Nanobody design against a bacterial chemotaxis methyltransferase: a step-by-step walkthrough

The target was a chemotaxis protein methyltransferase from Pseudomonadota, and the sequence used may be one domain of it. Enzymes of this family methylate chemoreceptors, which helps bacteria adapt to chemical signals.

Target sequence: MHDALTDRDFAGFQRLVKSVAGIHLAPAKKALVCGRLAKRLRQLQLDGYAAYLSLLQSGTNQSEVQVALDLLTTNETHFFREPRHFSFLRDFAQVRGRQSGAGFRVWSAACSSGEEPYSIAIVLAEVLGDRVWEVLASDISTRVLEQARLARYPMARAQTIPEAVLRRFCLRGVGSQEGSFCVLPDLQARVSFRQINLNVPLPSLGQFDVIFLRNVMIYFDASTKRQVVGRLLGALRPGGYLLVGHSETLNGIADELRVLSPSIYQKP

The binder was a nanobody of 115 residues, numbered sequentially along the chain shown rather than by an antibody scheme.

Starting binder sequence: QVQLQESGGGLVQAGGSLRLSCAASGSISSKYILTWYRQAPGKQREWVATMGLDGDLNYASSVEGRFTLSRDNAKNTVYLQMNSLKPEDTAVYYCNLMVGSGSYWGQGTQVTVSS

Predicted complex (target, then binder):
């Protein structure tokens, strides 16, 4: 049909994603990029990756740049990924979030298709109930945000959700929705979704008790990590926590934070 | 105690507009979450839109771009402007208010969109 993705064109896509989102596409991702873009080339009736790259670089089609970012940056996740973080959140919300006041706020700063922010909302609903709490969920990919807003998942995604949690916080699909489940409307109401590029100054978001920045920093170089974390710390309440993925660290990035345990950092 | 009153429902032709109001009586703080839900006959309740603590606005995908939340703090009222209405938007619309003292519901207002 058309030529394979060349190293030159892959480098062009690497530069595009880095310049817009600050994300480094690893060389090992070349085959994935090739496969994901090939479908889009057919949809647009383009004869190659160089033609698509030229379209993206023209500066005249920002909506297609967003489509390319969505295709190049989406990774799979699951509900209750890294369960220690949710045990921590439960304990912290029991202490901090049951006190009267301005409400308990959590930010899922790379929320993907929504499994993380809905896992957070389930924990907060269990601990805080009808008290004032909310979750902000953000990602740079508009496609995953659209999926996350639907709050509907195939039943295979329920495997990491305890059965009691499914019964209490989810609805099984019927009819045309059979084989799926969705998150209850009352939880959906507590989670807001916004497109946010962490590699630029943040919009006005207010202050948070906990920020999840998990499994995204592996794509940033050290300078980008410092800038992103520095911006997030501006939105973190004193005594609040920043959580990163299990294989991530803030050593040399934000040494002013108190390390509670691996991957869990407190703002003094 | 807080009481909520929805208003502004009615019958409208497809493509038309309505503005719903959710007015709170009683003493409430400036920090609250207000949510619109809807329920059509024979269907489960559906989330529509939420105004969060710092004024963050969030919409269900089925209404995004057509519905807009706004508020008038002097009147303790939140509005849902509904444009480009479709027959599928026909439902009873409810508002829910969460403040530090509890969660409160209105009695609902009927919206009917004729084809």
């Amino acid at each position: 049909m058309h030529d394979a993705l060349t190293d030159r064109d892959f480098a062009g896509f690497q530069r595009l994603v880095k310049s817009v989102a600050g994300i480094h596409l690893a060389p090992a991702k070349k085959a994935l990029v090739c496969g994901r873009l090939a479908k889009r080339l057919r949809q647009l009736q383009l004869d190659g990756y160089a033609a698509y790259l030229s379209l993206l670089q023209s500066g005249t089609n920002q909506s297609e740049v967003q489509v390319a970012l969505d295709l190049l940056t989406t990774n799979e996740t699951h509900f209750f990924r890294e369960p220690r973080h949710f045990s921590f959140l439960r304990d912290f919300a029991q202490v901090r979030g049951r006190q009267s006041g301005a409400g308990f706020r959590v930010w899922s700063a790379a929320c993907s298709s929504g499994e993380e922010p809905y896992s957070i909302a389930i924990v907060l609903a269990e601990v805080l109930g009808d008290r004032v709490w909310e979750v902000l969920a953000s990602d740079i990919s508009t496609r995953v945000l659209e999926q996350a807003r639907l709050a509907r998942y195939p039943m295979a995604r329920a495997q990491t959700i305890p059965e009691a949690v499914l019964r209490r916080f989810c609805l099984r699909g019927v009819g045309s929705q059979e084989g799926s489940f969705c998150v209850l409307p009352d939880l959906q109401a507590r989670v807001s979704f916004r497109q946010i590029n962490l590699n630029v100054p943040l919009p006005s978001l207010g202050q948070f008790d906990v920020i999840f920045l998990r499994n995204v920093m592996i794509y940033f170089d050290a300078s980008t990590k410092r800038q992103v974390v520095g911006r997030l710390l501006g939105a973190l309440r004193p005594g609040g926590y920043l959580l990163v993925g299990h294989s991530e660290t803030l050593n040399g990035i934000a040494d002013e934070l108190r390390v509670l345990s691996p991957s869990i950092y407190q703002k003094p | 105690q807080v009481q909520l009153q929805e208003s502004g429902g009615g019958l409208v032709q497809a493509g038309g507009s309505l503005r719903l109001s959710c007015a709170a009586s009683g003493s409430i703080s400036s920090k609250y979450i207000l949510t619109w839900y809807r329920q059509a006959p024979g269907k489960q309740r559906e989330w529509v839109a939420t105004m969060g603590l710092d004024g963050d606005l969030n919409y269900a995908s089925s209404v995004e771009g057509r519905f807009t939340l706004s508020r008038d703090n002097a009147k303790n009222t939140v509005y849902l402007q509904m444009n480009s209405l479709k027959p599928e938007d026909t439902a009873v619309y409810y508002c829910n208010l969460m403040v530090g003292s509890g969660s409160y519901w209105g009695q609902g207002t009927q919206v009917t969109v004729s084809s």

Every structure and every outcome described here was computed, and none was measured, so whether any of these designs really binds is unknown.

The site on the target was mixed in character. Strand residues Arg105, Trp133 and Glu134 lay beside a loop running from Asp130 to Val132. A helical stretch from Pro185 to Arg190 led into the strand residues Val191, Ser192 and Phe193. Greasy, positive and negative patches therefore sat close together.

In the starting model, the binder's framework covered the helical side. Tyr37 and Trp47 packed against the target's Pro185 and Ala189, Gln44 rested on Leu171, and Arg45 formed a salt bridge with Asp186. The CDRs covered the rest, with Ile33 and Leu53 against Val132, and Asp54 and Asp56 paired with Arg105. Each step below tried one change on the incumbent, meaning the best design so far.

Step 1 was G100E, in CDR3. The binder's Gly100 had only grazed the target's Val132. On the matter of G100E, predicted binding improved, and E100 was carried forward. In the model, the Glu100 side chain reached the target's Ser100 and hydrogen-bonded to the backbone of Gly101. The likely reason is that glycine had no side chain with which to make such contacts.

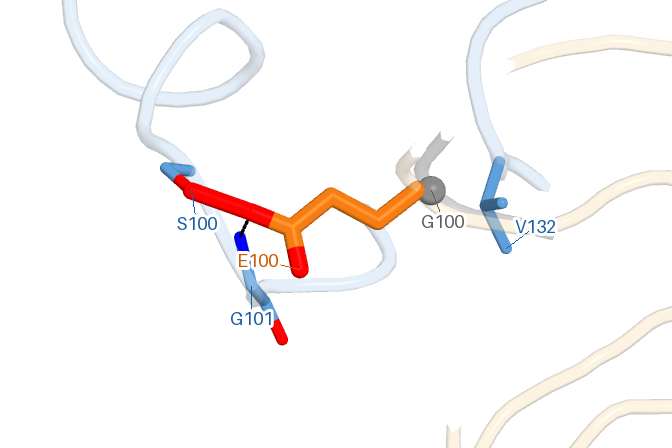
Close-up of G100E, with the old side chain in gray, the new one in orange and the target's Ser100, Gly101 and Val132 in blue. In every panel, a dashed line is a polar contact in that particular model; the text counts only contacts that most of the models share.

Step 2 was N58L, in CDR2. The binder's Asn58 side chain hydrogen-bonded to the backbone of the target's Val191 and packed against Ser192. The N58L variant was predicted to lose a great deal of affinity for the target, so Asn58 stayed. The modelling gave no trustworthy placement for the variant. Leucine cannot form the hydrogen bond that asparagine made, which probably contributed.

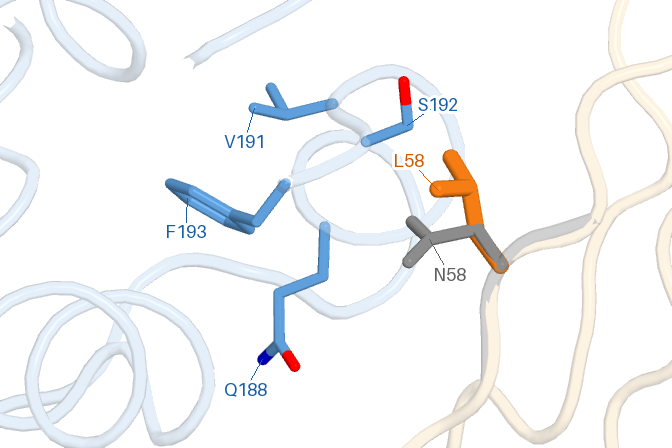
Close-up of N58L laid onto the earlier design's pose, with the target's Gln188, Val191, Ser192 and Phe193.

Step 3 was T50E, also in CDR2. The binder's Thr50 used its side chain to hydrogen-bond to the backbone of the target's Ala189. With T50E in this binder, predicted binding went down sharply, and the change was dropped. Again the model could not settle on a reliable complex. Glutamate is longer than threonine and charged, and this spot probably had little room for either property.

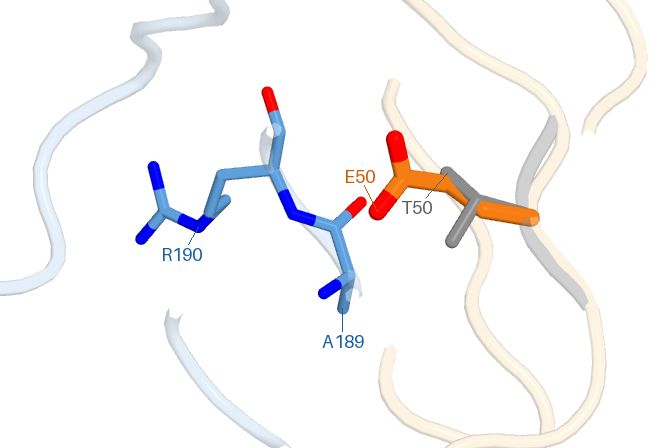
Close-up of T50E laid onto the earlier design's pose, with the target's Ala189 and Arg190.

Step 4, N58T, returned to the binder's Asn58 and its contacts with the target's Val191 backbone and Ser192. Against the target, the N58T variant was predicted to perform far worse than the incumbent, which kept its asparagine. No dependable pose emerged. Threonine is polar but shorter and lacks the amide group, so polarity alone was apparently not enough here.

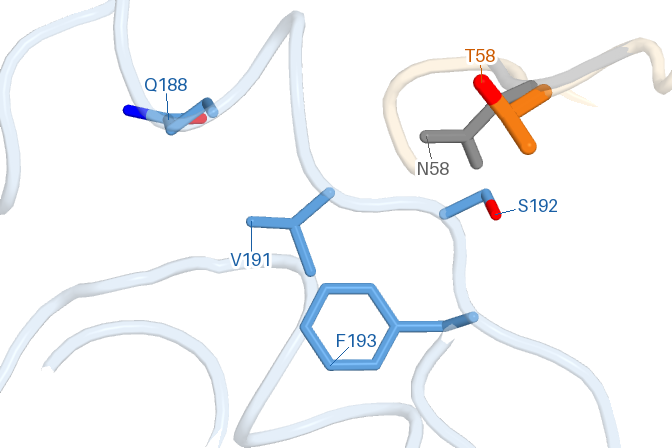
Close-up of N58T, with the target's Gln188, Val191, Ser192 and Phe193.

Step 5 was S103L, in CDR3, where the binder's Ser103 packed against the target's Asp130. S103L was predicted to make a much looser binder than the incumbent, and Ser103 was retained. The variant's position on the target could not be modelled with confidence. A bulky, greasy side chain probably suited the neighborhood of a charged aspartate poorly.

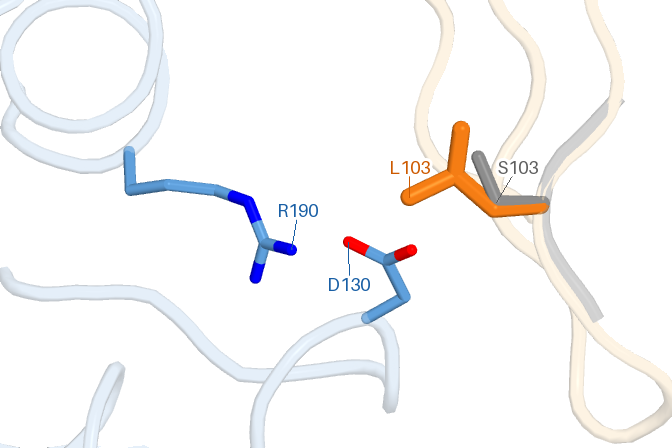
Close-up of S103L laid onto the earlier design's pose, with the target's Asp130 and Arg190.

Step 6 was E100H, at the position changed in step 1. The binder's Glu100 packed on the target's Ser100 and hydrogen-bonded to the backbone of Gly101. On the matter of E100H, predicted binding suffered badly, and Glu100 stayed. The prediction left the variant without a convincing pose. Histidine lacks glutamate's carboxylate, but the contacts do not explain why the loss was so large.

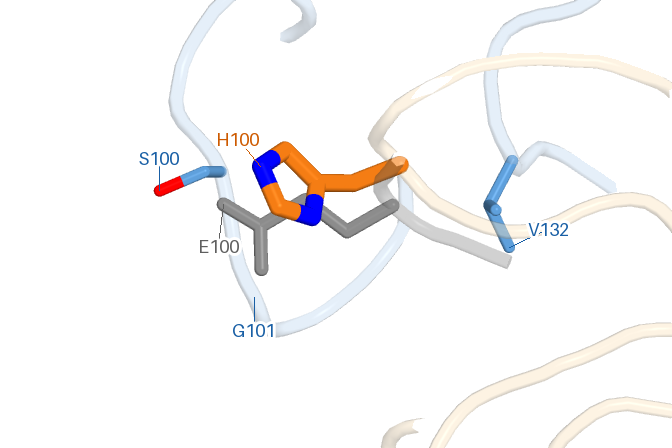
Close-up of E100H, with the target's Ser100, Gly101 and Val132.

Step 7 was I33L, in CDR1, where the binder's Ile33 packed on the target's Val132. The I33L variant was expected to keep roughly the affinity of the incumbent, which was left unchanged. Leu33 still packed on Val132 and also touched Glu134 and Arg190. The two side chains are similar in size and greasiness, which fits the near tie, although the extra contacts brought no predicted gain.

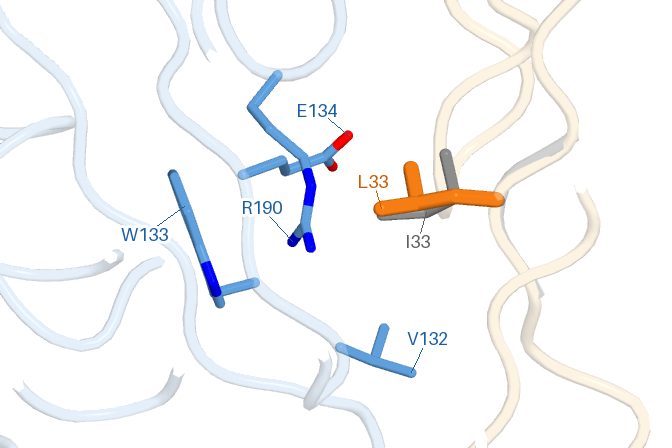
Close-up of I33L, with the target's Val132, Trp133, Glu134 and Arg190.

Step 8 was T50S, at the threonine that hydrogen-bonded to the backbone of the target's Ala189. With T50S in this binder, predicted binding went down, though not as drastically as with T50E, and Thr50 remained. Ser50 kept the hydrogen bond, but the binder's Tyr37 no longer packed on Ala189. Serine lacks threonine's methyl group, so that small greasy part may have helped hold the local packing together.

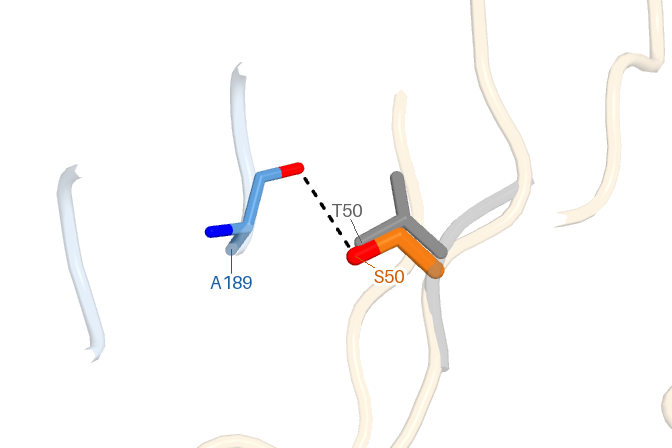
Close-up of T50S, with the target's Ala189.

Step 9 was G52Y, in CDR2, where the binder's Gly52 made only slight contact with the target's Glu134. Against the target, the G52Y variant was predicted to perform far worse than the incumbent, so the glycine stayed. The variant had no well-defined placement. Tyrosine is very much larger than glycine, and the space here was probably too tight for it.

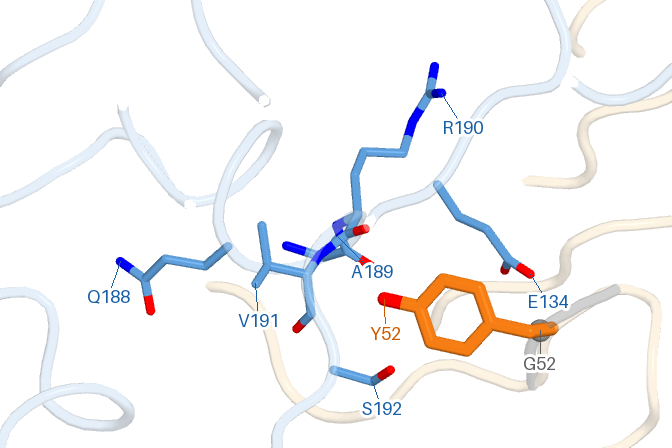
Close-up of G52Y laid onto the earlier design's pose, with the target's Glu134, Gln188, Ala189, Arg190, Val191 and Ser192.

Step 10 was M98F, in CDR3, where the binder's Met98 packed on the target's Arg190. M98F was predicted to make a far looser binder than the incumbent, and Met98 was kept. The modelled complex was too uncertain to read contacts from. A rigid aromatic ring may have fitted less easily than methionine's flexible chain.

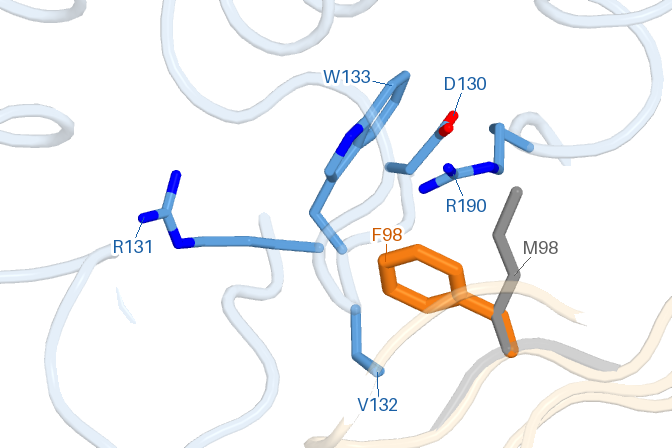
Close-up of M98F laid onto the earlier design's pose, with the target's Asp130, Arg131, Val132, Trp133 and Arg190.

Step 11 was M98I, at the same methionine and its packing on the target's Arg190. On the matter of M98I, predicted binding improved greatly, and I98 joined E100 in the incumbent. Ile98 packed on the target's Val132 instead of Arg190. A plausible reason is that a compact aliphatic side chain pairs well with another greasy residue.

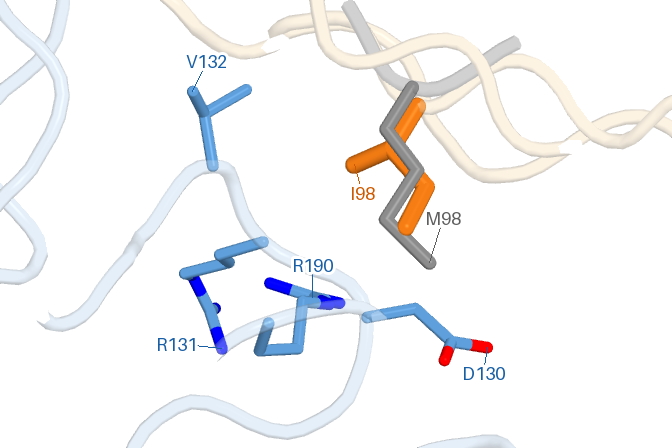
Close-up of M98I, with the target's Asp130, Arg131, Val132 and Arg190.

Step 12 was D54S, in CDR2. The binder's Asp54 formed a salt bridge with the target's Arg105 but also sat close to Glu134, which carries the same negative charge. The D54S variant was expected to hold about the same affinity as the incumbent, and Asp54 stayed for the time being. Ser54 only brushed Arg105, Glu134 and Leu205, and the binder's Glu100 lost its packing on Ser100. Losing both the attraction and the repulsion may have roughly cancelled out.

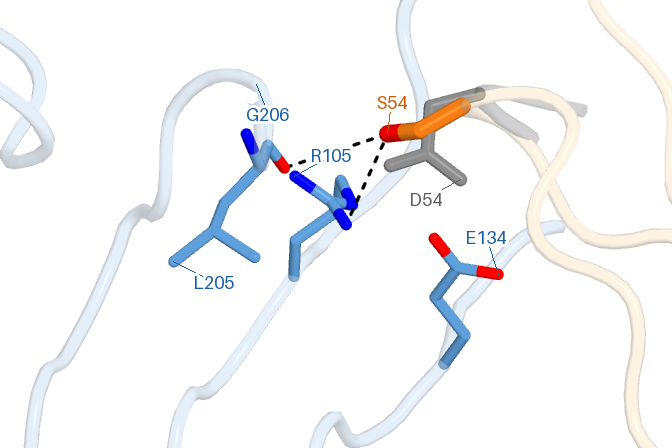
Close-up of D54S, with the target's Arg105, Glu134, Leu205 and Gly206.

Step 13 was L53R, in CDR2. The binder's Leu53 packed on the target's Arg105, Val132 and Glu134, and its backbone hydrogen-bonded to Glu134. With L53R in this binder, predicted binding fell steeply, and Leu53 was kept. The model found no secure arrangement for the variant. Arginine replaced a greasy side chain with a positive charge near the target's own Arg105, which was probably unfavorable.

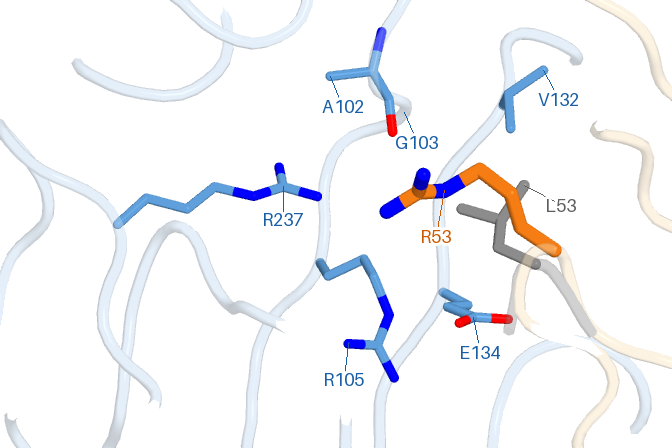
Close-up of L53R laid onto the earlier design's pose, with the target's Ala102, Gly103, Arg105, Val132, Glu134 and Arg237.

Step 14 was T35N, in CDR1, where the binder's Thr35 packed on the target's Ala189. Against the target, the T35N variant was predicted to perform far worse than the incumbent, which retained Thr35. The Asn35 side chain gained a hydrogen bond to the backbone of Ala189, yet the binder's Tyr37 lost its packing there and Glu100 lost its packing on Ser100. The larger, more polar side chain probably disturbed its surroundings more than the new bond repaid.

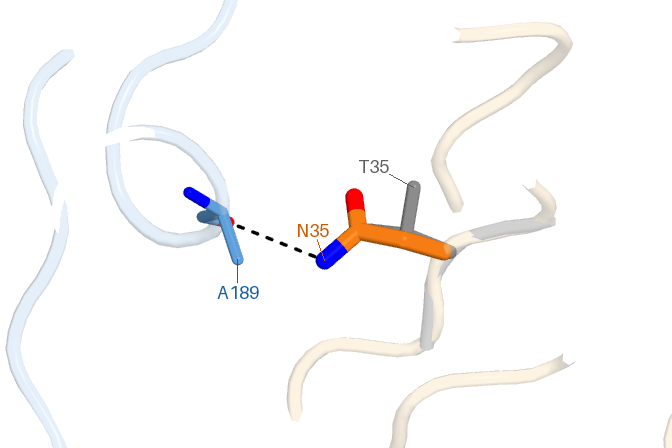
Close-up of T35N, with the old binder laid onto the new pose and the target's Ala189.

Step 15 was D54V, at the aspartate that paired with the target's Arg105 while sitting near Glu134. D54V was predicted to make a tighter binder than the incumbent, and V54 was carried forward alongside E100 and I98. Val54 packed on Arg105. Like serine, valine removed the unfavorable charge near Glu134, but its greasy surface probably offered packing that serine could not.

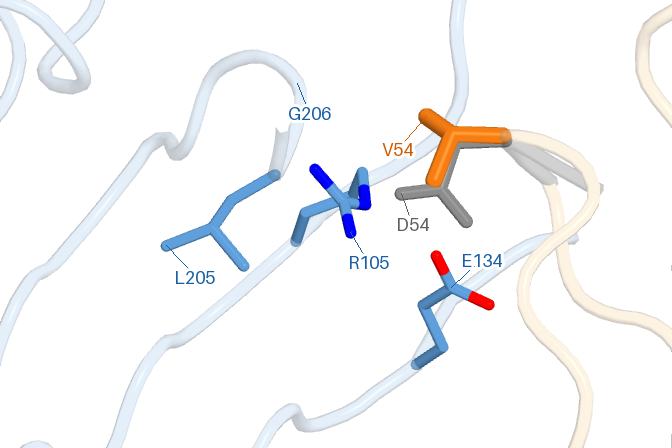
Close-up of D54V, with the target's Arg105, Glu134, Leu205 and Gly206.

Step 16 was I33D, at the CDR1 isoleucine that packed on the target's Val132. On the matter of I33D, predicted binding suffered severely, and Ile33 stayed. No credible pose was obtained. Aspartate put a negative charge where a greasy side chain had met a greasy partner, a likely cause of the loss.

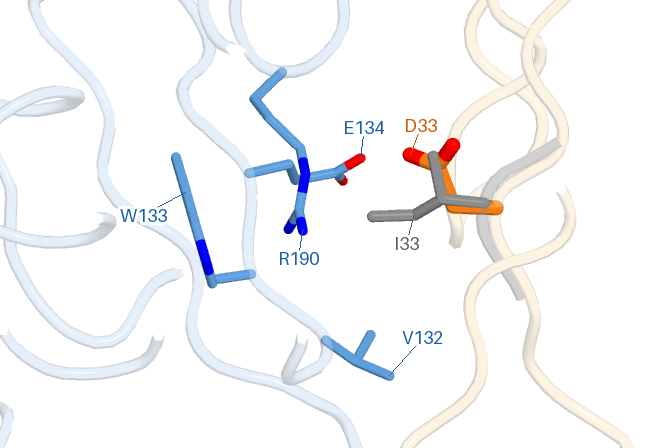
Close-up of I33D laid onto the earlier design's pose, with the target's Val132, Trp133, Glu134 and Arg190.

Step 17 was Y59F, in CDR2, where the binder's Tyr59 had no lasting contact with the target. The Y59F variant was expected to keep about the affinity of the incumbent, and Tyr59 was left in place. Phe59 made no lasting contact either. Removing a hydroxyl group that did not touch the target would be expected to matter little.

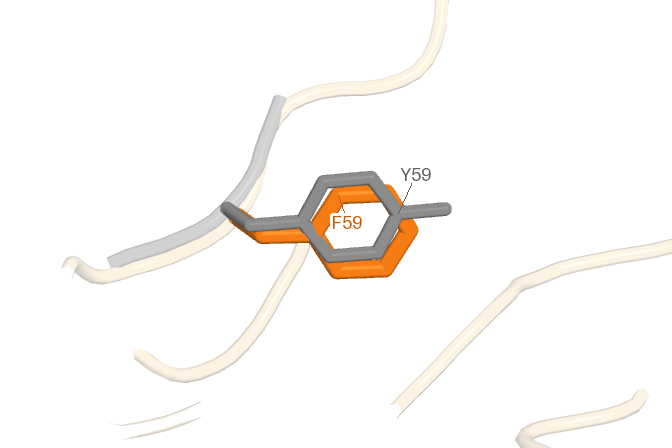
Close-up of Y59F, where no target residue is close enough to be drawn.

The overall best design carried G100E, M98I and D54V, and was predicted to bind far better than the starting nanobody.

Final binder sequence: QVQLQESGGGLVQAGGSLRLSCAASGSISSKYILTWYRQAPGKQREWVATMGLVGDLNYASSVEGRFTLSRDNAKNTVYLQMNSLKPEDTAVYYCNLIVESGSYWGQGTQVTVSS

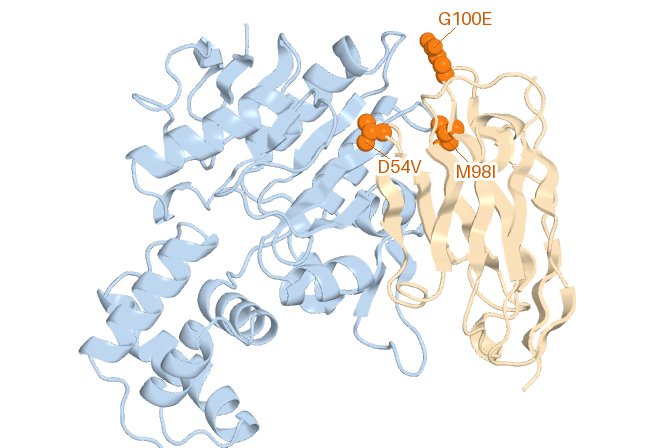
The whole final complex, with the target in pale blue, the binder in pale orange and the side chains that differ from the start as orange spheres.

For this target, the predictions favor a greasy cluster around Val132, built from the binder's Ile33, Leu53 and Ile98. Position 33 tolerated leucine but not aspartate, position 53 did poorly with arginine, and position 98 favored isoleucine over methionine, with phenylalanine far behind. Beside Arg105 and Glu134, valine at position 54 did better than either aspartate or serine, so a salt bridge is not automatically the best choice where a like charge is close by.

Around Ala189 and Val191, the predictions favor precise, modest side chains: threonine at 35 and 50, and asparagine at 58. Keeping or gaining a hydrogen bond did not rescue T50S or T35N. Bulk looks risky at positions 52 and 103, though only one larger residue was tried at each. Glutamate at 100 beat glycine and histidine when tested, but its contacts were no longer among the steady ones in the final model, so the reason for its benefit remains uncertain.

The framework contacts from Tyr37, Gln44, Arg45 and Trp47 persisted in the final model and seem worth keeping, although none was varied. Asp56 was also untested, and it ended close to the target's Glu134, a like charge that may be worth examining.